# Side-chain changes in a minibinder against a Roadblock/LC7 protein

The target is a Roadblock/LC7 domain-containing protein from Nitrososphaerota: MALKSTTRLKNHEYIVQKACLVKPGLEFLGIINERGKIIESIGTDCLSLSKGNREMFFMKIALRTSMQEDFDDYLGKVTYCLTMRGGKKFISVPAFNGNTIFVITQNDYDHEDLINNILQTLKYLGQFLGEKIPKGGELESEYV

The starting design is an 80-residue minibinder: DFADFFREYDIRDYSDALRHGDDLVDFIKDRFFPDHDFDDVREMLRSFSLSELAHFFYRFGVGDGDLAREFARGFRDFLR

In silico complex, binder last:
Amino acid sequence: MALKSTTRLKNHEYIVQKACLVKPGLEFLGIINERGKIIESIGTDCLSLSKGNREMFFMKIALRTSMQEDFDDYLGKVTYCLTMRGGKKFISVPAFNGNTIFVITQNDYDHEDLINNILQTLKYLGQFLGEKIPKGGELESEYV
Amino acid sequence: DFADFFREYDIRDYSDALRHGDDLVDFIKDRFFPDHDFDDVREMLRSFSLSELAHFFYRFGVGDGDLAREFARGFRDFLR
């Protein structure tokens, strides 16, 4: 049954699988849903936060993605956000369905190559899904 | 999600919902932070800015941005 591997990869597994080609200095890459829950990830959580503060940290990342969408019709979609703090790079990339791809790297990591790979992956997945997706709508899920 | 809360407590407007503020904290705990107790979740919710809290209510069921902001303002006052 190996001939079906390319037809059924979930979007988040595909993104994480592509990230396995990542250079040293990537500390964390995860997909955070709209509720701030990590759906899929690689790396260890390097945040020195209590369990509650960590959950709120990821919730606030998801909410920031939602808040930024308010201006998409006027300013275009957000491509990515970079926050440099404590010698690290914290990067968020808006994805489908209110998800956020969240990345933590060391400060000297070449984040542009990684981000370009993520954006190309999202563009690829959007071309498979996007022909009938309404402007401004998420995937209407028969998934809901 | 918050529509379920309003239905469960027979709430018809948002000012009446804030009379059930402790029940709302429990609802948020059960649906979003089930591994934390009430006091932990209450403190976690106090860390929201007004904009974050308004978007939280908007995204998860209030559905109207002006109402979500008004509700968030009142709930933030309740949490203090």
């Amino acid at each position: 049954m190996a001939l079906k591997s390319t037809t059924r990869l979930k979007n988040h597994e595909y993104i994480v699988q592509k990230a396995c080609l990542v250079k040293p200095g990537l500390e964390f890459l995860g997909i955070i849903n709209e509720r701030g829950k990590i759906i899929e990830s690689i790396g260890t959580d390097c945040l020195s936060l209590s369990k509650g503060n960590r959950e709120m940290f990821f919730m606030k990342i998801a909410l920031r993605t939602s808040m930024q969408e308010d201006f998409d019709d006027y300013l275009g979609k957000v491509t990515y956000c970079l926050t440099m703090r404590g010698g690290k790079k914290f990067i968020s990339v808006p994805a489908f369905n209110g998800n956020t791809i969240f990345v933590i790297t060391q400060n000297d990591y070449d984040h542009e190559d990684l981000i370009n790979n993520i954006l190309q992956t999202l563009k690829y997945l959007g071309q498979f899904l996007g022909e009938k997706i309404p402007k401004g709508g998420e995937l209407e899920s028969e998934y809901v | 999600d918050f529509a379920d809360f309003f239905r469960e407590y027979d709430i018809r407007d948002y000012s009446d919902a804030l009379r059930h503020g402790d029940d709302l904290v429990d609802f948020i705990k059960d649906r979003f932070f089930p591994d934390h107790d009430f006091d932990d979740v209450r403190e976690m919710l106090r860390s929201f800015s007004l904009s974050e809290l308004a978007h939280f209510f908007y995204r998860f069921g209030v559905g109207d941005g002006d109402l979500a902001r008004e509700f968030a303002r009142g709930f933030r006052d309740f949490l203090r």

The site centres on a helical stretch of the target, where Met56, Met59, Leu63 and Met67 form a hydrophobic strip bordered by Glu55, Lys60 and Ser66. A nearby target loop supplies Glu34 and Arg35. The binder covers this surface with helices 2 to 4 and their connecting loops.

All structures and binding effects described here are computed rather than measured. Each mutant is compared with its parent, the best design so far, and its changes are discarded unless stated otherwise. Residues belong to the binder unless assigned to the target.

## 1. Arg31Asn

With Arg31Asn in place, the binder is predicted to outperform the parent. Arg31, in helix 2, only grazes target Arg35, whereas Asn31 forms a backbone hydrogen bond with it, and Phe32 gains contact with target Met59. Removing a positive charge beside an arginine may ease the approach. The change is kept.

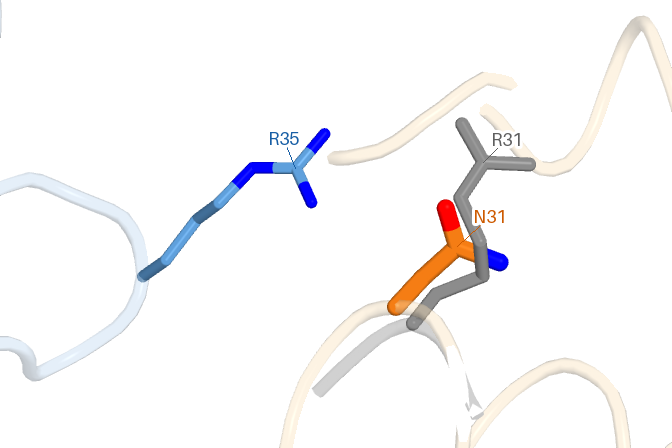
Arg31Asn beside target Arg35, with the old side chain gray, the new one orange and the target residue blue. The close-ups each come from a single predicted structure, whose polar contacts are dashed; the text follows the consensus of the predictions, so the two can differ.

## 2. Phe32Glu/Phe48Trp/Arg59Glu

In the Phe32Glu/Phe48Trp/Arg59Glu mutant, the predicted hold on the target is far weaker, and no reliable pose emerges. In the parent, Phe32 and Phe48 both cover target Met59, while Arg59 pairs with target Glu34. Lost packing, crowding and charge repulsion could all contribute.

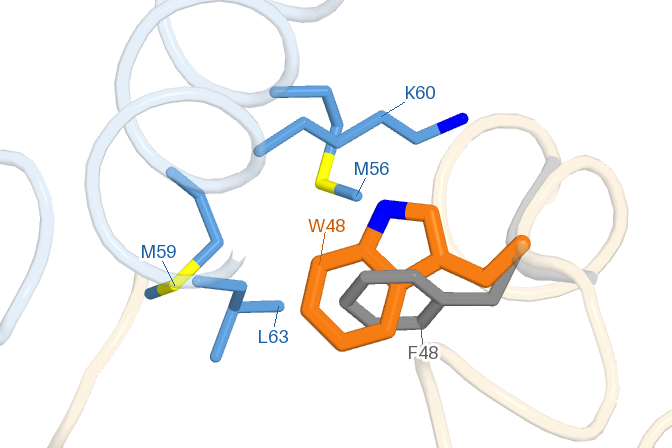
Phe48Trp overlaid on the parent pose, with target Met56, Met59, Lys60 and Leu63.

## 3. Asp1Ala/Glu52Lys/Phe60Ile

Carrying Asp1Ala/Glu52Lys/Phe60Ile, the binder is expected to bind far worse, and its placement is uncertain. Asp1 has no stable contact to lose. Likelier causes are reversing the charge of Glu52, the salt-bridge partner of target Lys60, and removing the Phe60 ring from target Glu34 and Arg35.

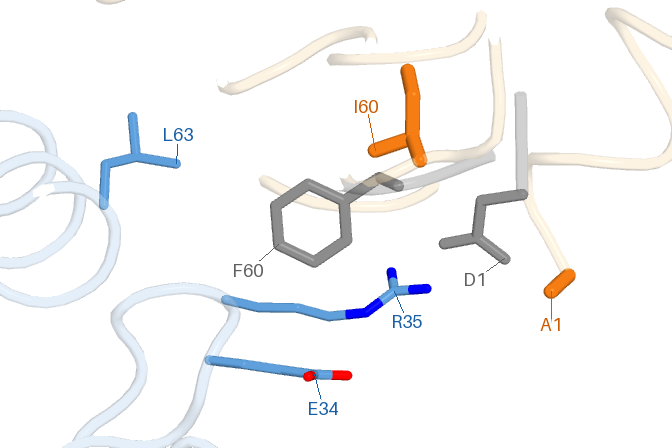
Phe60Ile and Asp1Ala overlaid on the parent pose, with target Glu34, Arg35 and Leu63.

## 4. Tyr14Ala/Lys29Arg/His55Arg

When Tyr14Ala/Lys29Arg/His55Arg is modelled, the complex is greatly stabilized. Positions 14 and 29 make no lasting target contact before or after. In helix 4, Arg55 retains the histidine's contacts with target Ser66 and Met67, adding packing against target Leu63 and a salt bridge to target Asp70. Its reach and charge probably explain the gain, although the change is not tested alone. All three are carried forward.

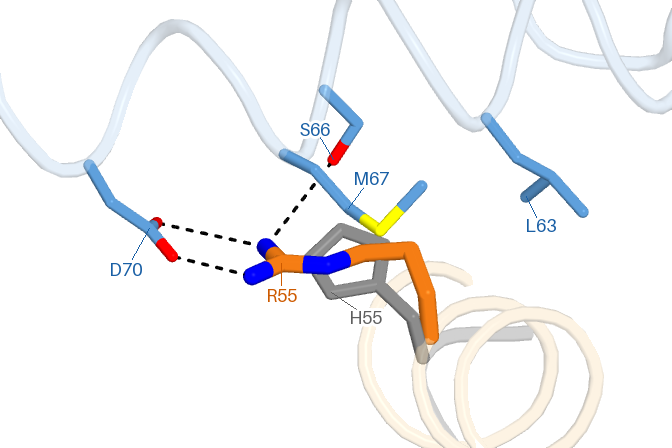
His55Arg with target Leu63, Ser66, Met67 and Asp70.

## 5. Phe32Leu/Glu52Leu/Phe56Pro

Phe32Leu/Glu52Leu/Phe56Pro pushes predicted binding sharply downward. The binder adopts a different pose, with all three new residues against target Tyr124. Leu52 cannot form the salt bridge to target Lys60, and proline may distort helix 4 where Phe56 normally meets target Met59 and Leu63.

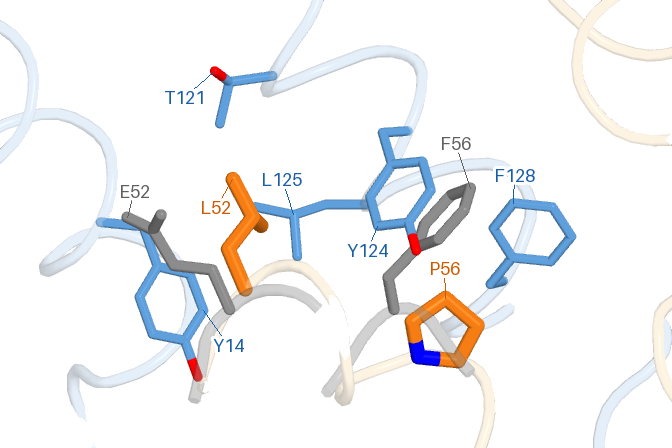
Glu52Leu and Phe56Pro, with the parent overlaid on the mutant pose, near target Tyr14, Tyr124 and Phe128.

## 6. Phe33His/Ser47Tyr/Glu52Asp

With Phe33His/Ser47Tyr/Glu52Asp in place, the modelled binder falls far short of the parent and lacks a dependable pose. Histidine is more polar than the ring it replaces against target Glu55 and Met56. Near target Lys60, tyrosine may crowd a backbone hydrogen bond, and aspartate shortens the salt-bridging side chain.

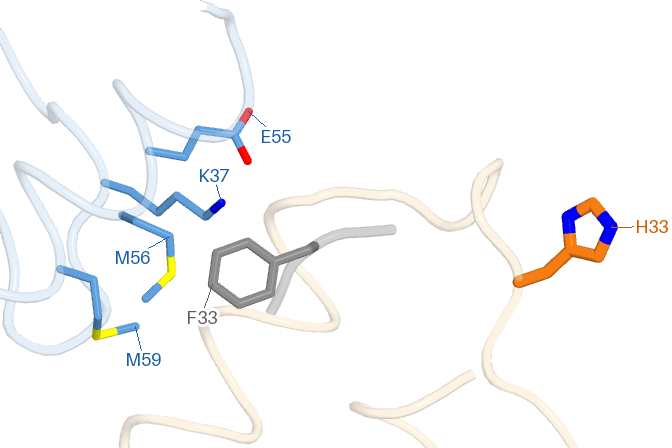
Phe33His overlaid on the parent pose, with target Lys37, Glu55, Met56 and Met59.

## 7. Ala3Ser/His36Phe/Arg55His

In the Ala3Ser/His36Phe/Arg55His mutant, the computed hold is weaker. Position 3 stays off the interface. Phe36 trades a hydrogen bond to target Glu55 for packing against target Gly52 and Glu55. His55 gives up target Leu63 and Asp70, a plausible cause given mutant 4.

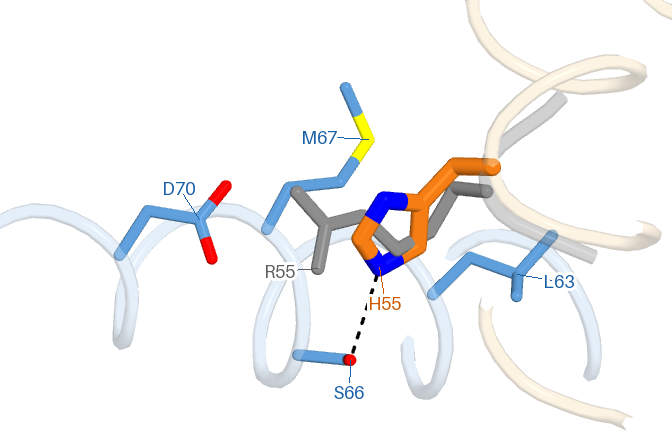
Arg55His with target Leu63, Ser66, Met67 and Asp70.

## 8. Phe32Leu/Phe33Met/Phe48Ala

Carrying Phe32Leu/Phe33Met/Phe48Ala, the binder is predicted to bind far worse and cannot be placed reliably. The parent's three rings together cover target Met56, Met59 and Leu63. The replacements remain nonpolar, suggesting that size and shape matter as well as hydrophobicity.

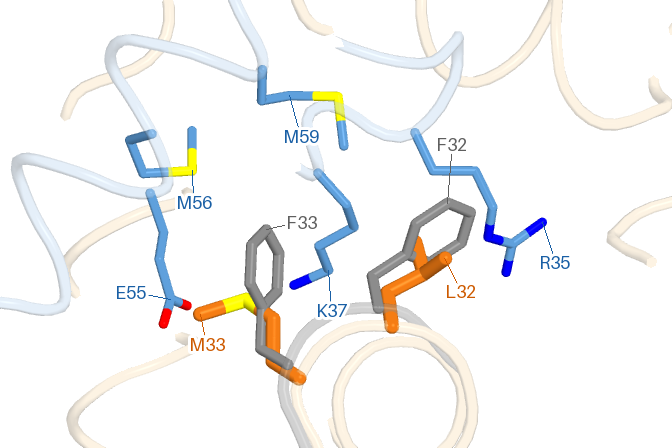
Phe33Met and Phe32Leu overlaid on the parent pose, with target Arg35, Glu55, Met56 and Met59.

## 9. Arg59Leu

When Arg59Leu is modelled, the complex is destabilized. This helix 4 position exchanges its salt bridge to target Glu34 for packing against target Ser66, and Asp35 now lies near the like charge of target Glu55. Nonpolar contact apparently does not compensate for the missing positive charge.

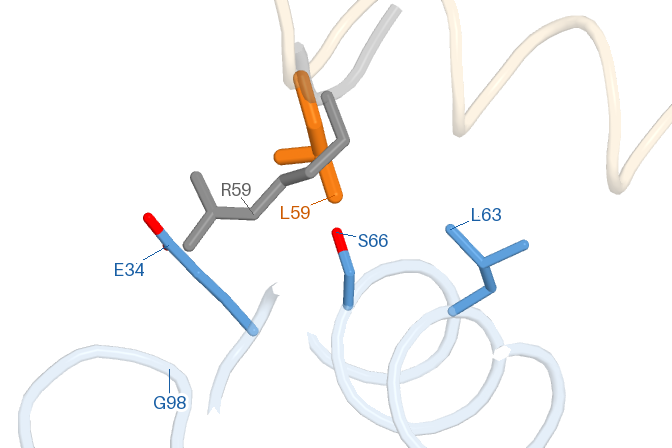
Arg59Leu with target Glu34, Leu63, Ser66 and Gly98.

## 10. Phe33Trp

Phe33Trp moves predicted binding downward. The larger loop residue still touches target Glu55 but shifts from target Met56 to Met59. Met44 also loses target Met56, although Ser47 picks it up. The indole seems to disturb the fit around this methionine.

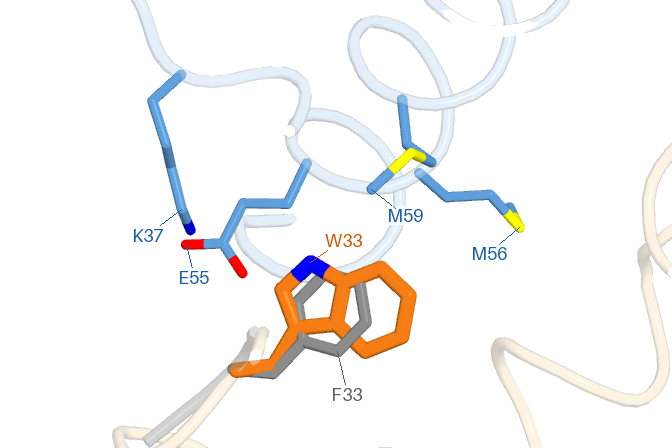
Phe33Trp with target Lys37, Glu55, Met56 and Met59.

## 11. Met44Ser

With Met44Ser in place, the binder is predicted to underperform the parent by a wide margin. Met44, in helix 3, lies across target Gly52 and Met56. Serine reaches only the latter, and Phe48 loses target Leu63. A long nonpolar side chain probably fills the space left open by the target glycine.

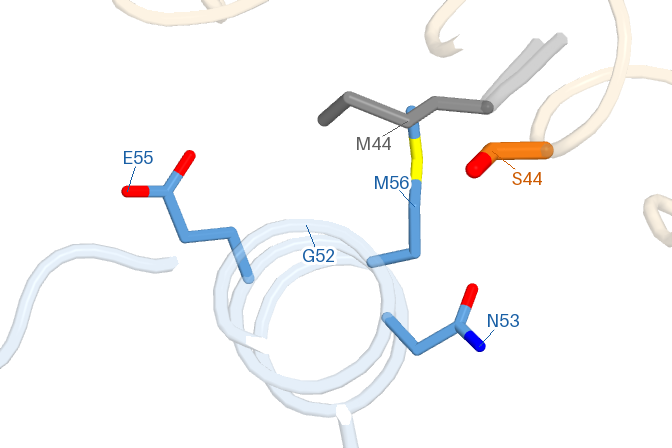
Met44Ser with target Gly52, Asn53, Glu55 and Met56.

## 12. Phe32Met/Phe33Tyr/Phe56Arg

In the Phe32Met/Phe33Tyr/Phe56Arg mutant, the expected hold is far weaker, with no trustworthy pose. All three parent rings touch the hydrophobic strip. Placing a charge where Phe56 meets target Met59 and Leu63 may be costly, but the effects cannot be separated.

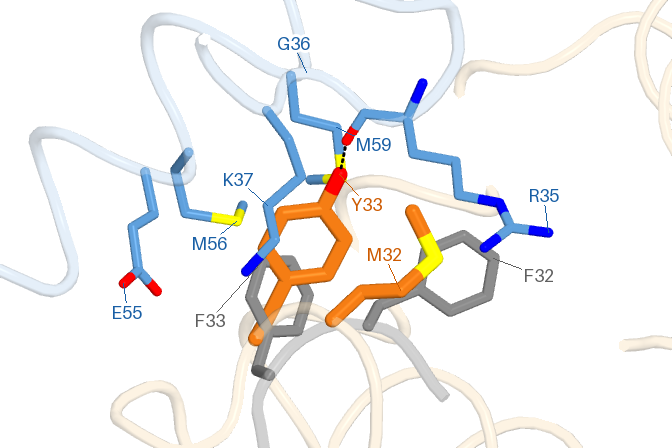
Phe33Tyr and Phe32Met with target Arg35, Lys37, Glu55, Met56 and Met59.

## 13. Arg55Phe/Phe56Tyr/Phe60Trp

Carrying Arg55Phe/Phe56Tyr/Phe60Trp, the binder is computed to bind far worse, and its position is unresolved. Phe55 cannot form the salt bridge to target Asp70. An added hydroxyl near target Met59 and Leu63, and a larger ring at target Glu34 and Arg35, may also fit poorly.

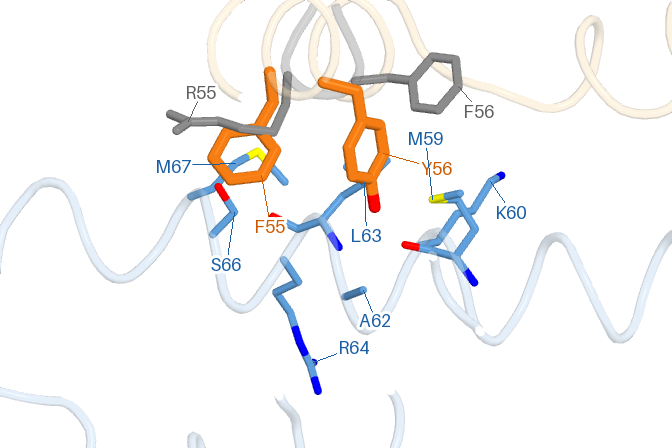
Arg55Phe and Phe56Tyr overlaid on the parent pose, with target Met59, Leu63, Ser66 and Met67.

## 14. Asp35Glu/Arg55Trp/Arg59Met

When Asp35Glu/Arg55Trp/Arg59Met is modelled, the complex is strongly destabilized. Salt bridges to target Lys51, Asp70 and Glu34 disappear, and Glu35 approaches the similarly charged target Glu55. Phe48 and Phe60 also lose some packing. Trp55 and Met59 still touch the arginines' partners, suggesting that contact alone cannot replace complementary charge.

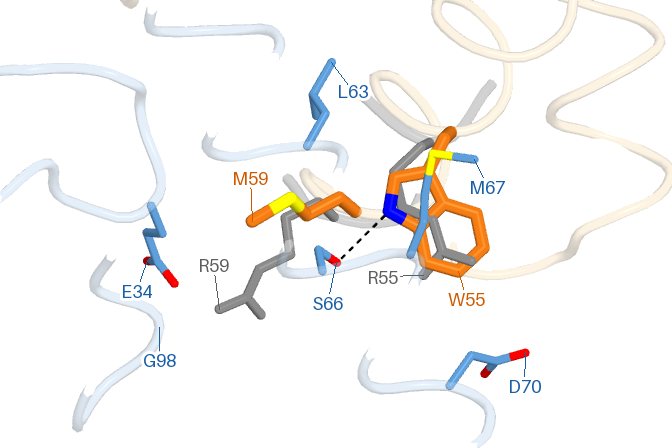
Arg55Trp and Arg59Met with target Glu34, Leu63, Ser66, Met67 and Asp70.

## 15. Phe33Asn/His36Asp/Met44Tyr

Phe33Asn/His36Asp/Met44Tyr drives predicted binding steeply downward, leaving no convincing pose. Asn33 removes a ring from target Met56, and Asp36 puts an acid where histidine donates a hydrogen bond to target Glu55. Tyr44 may be too bulky to lie over target Gly52.

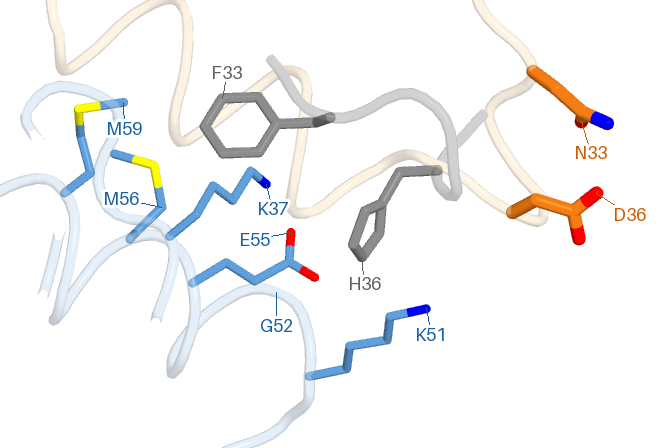
Phe33Asn and His36Asp overlaid on the parent pose, with target Lys51, Glu55 and Met56.

## 16. Phe32Met/Phe48Gln/Phe60Glu

With Phe32Met/Phe48Gln/Phe60Glu in place, the modelled binder fares far worse than the parent and has no well-defined pose. Both rings against target Arg35 are removed. Gln48 would bring a polar group onto the hydrophobic strip, and Glu60 could repel target Glu34.

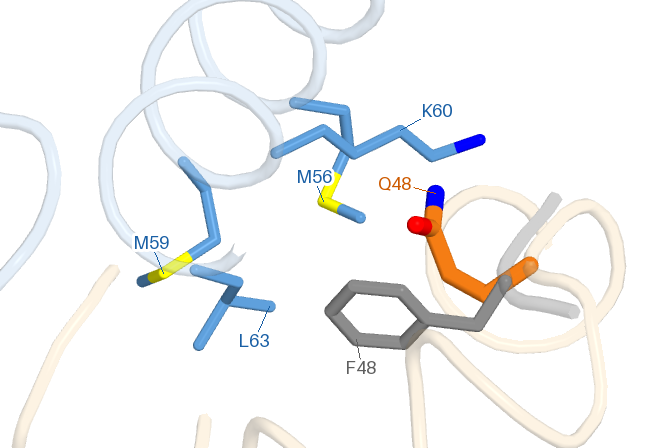
Phe48Gln overlaid on the parent pose, with target Met56, Met59, Lys60 and Leu63.

## 17. Phe33Gln/Ser47Arg/Phe48Leu

In the Phe33Gln/Ser47Arg/Phe48Leu mutant, the predicted hold is much weaker. Gln33 and Arg47 gain hydrogen bonds to target Lys37 and Asn53, respectively. However, positions 33 and 48 leave the target methionines, and Arg55 loses target Leu63 and its hydrogen bond to target Ser66. The new polar contacts appear insufficient to offset these losses.

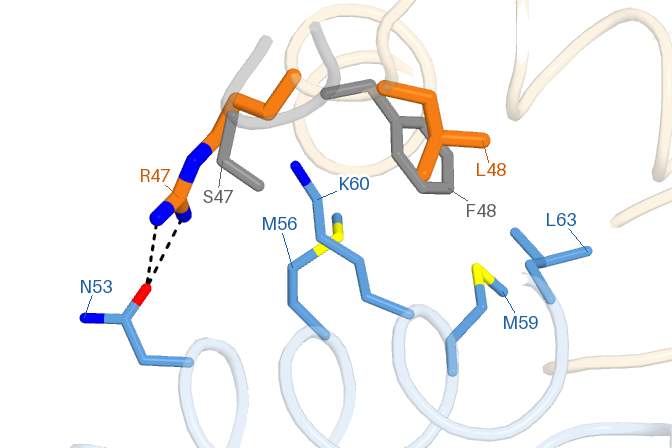
Phe48Leu and Ser47Arg with target Asn53, Met56, Met59, Lys60 and Leu63.

## 18. Arg59Tyr

Carrying Arg59Tyr, the binder is expected to bind far worse than the parent. Tyrosine rests against target Glu34 and Ser66 but loses the salt bridge. Charge again seems important, although the contacts do not explain why tyrosine costs more than leucine.

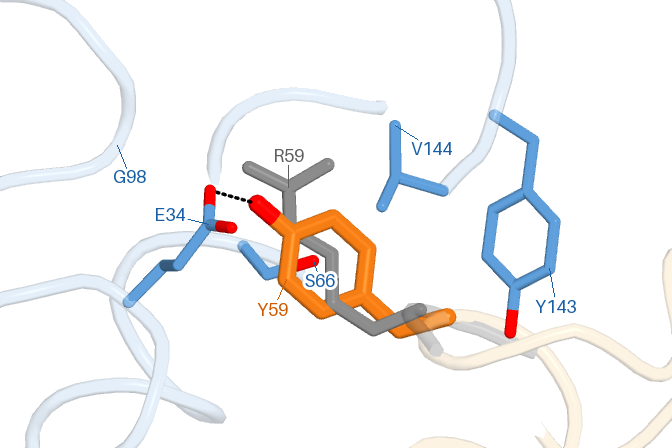
Arg59Tyr with target Glu34, Ser66, Gly98, Tyr143 and Val144.

## 19. Phe2Leu/His36Phe/Arg59Lys

When Phe2Leu/His36Phe/Arg59Lys is modelled, the complex is stabilized. Position 2 has no persistent target contact. Phe36 gives up histidine's hydrogen bond but spreads over target Lys51, Gly52 and Glu55, while Phe33 gains target Met59 and Met44 gains target Glu55. Lys59 touches target Glu34 and Ser66, keeping the positive charge without the salt bridge. The same added packing appears in mutant 7, where losing Arg55 may mask a benefit, but no single change can be credited. All three are kept.

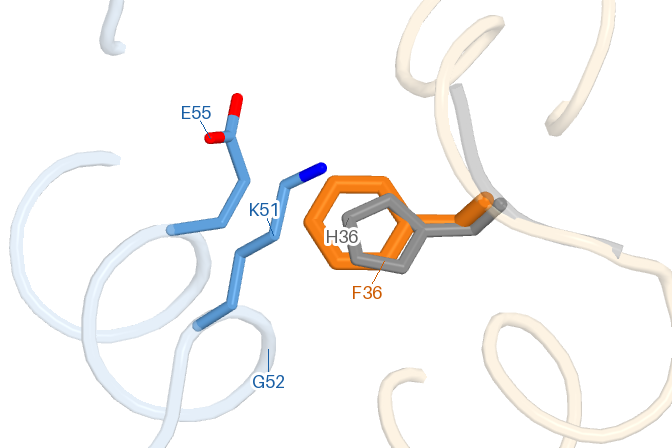
His36Phe with target Lys51, Gly52 and Glu55.

## The resulting design and what the predictions favor

Mutant 19 is the best design overall: DLADFFREYDIRDASDALRHGDDLVDFIRDNFFPDFDFDDVREMLRSFSLSELARFFYKFGVGDGDLAREFARGFRDFLR

It carries Phe2Leu/Tyr14Ala/Lys29Arg/Arg31Asn/His36Phe/His55Arg/Arg59Lys, has a confidently modelled interface, and is predicted to bind far better than the starting design.

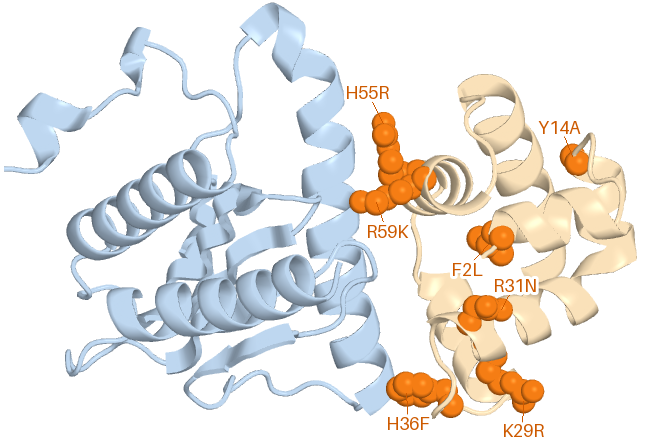
The final complex, with the target pale blue, the binder pale orange and side chains that differ from the start as orange spheres.

The predictions favor a closely fitted nonpolar surface over target Gly52, Met56, Met59 and Leu63, supplied by Phe33, Phe36, Met44, Phe48 and Phe56. Single changes support phenylalanine over tryptophan at 33 and methionine over serine at 44, while evidence for the others comes from combined changes. At target Arg35, asparagine is preferred to arginine at 31, alongside the rings of Phe32 and Phe60.

Around this core, the predictions favor complementary charges: Glu52 for target Lys60, Arg55 for target Asp70, and arginine or lysine at 59 near target Glu34. They argue against shrinking or enlarging the core side chains, making them polar, placing proline in helix 4, or exchanging the flanking charges for hydrophobic bulk.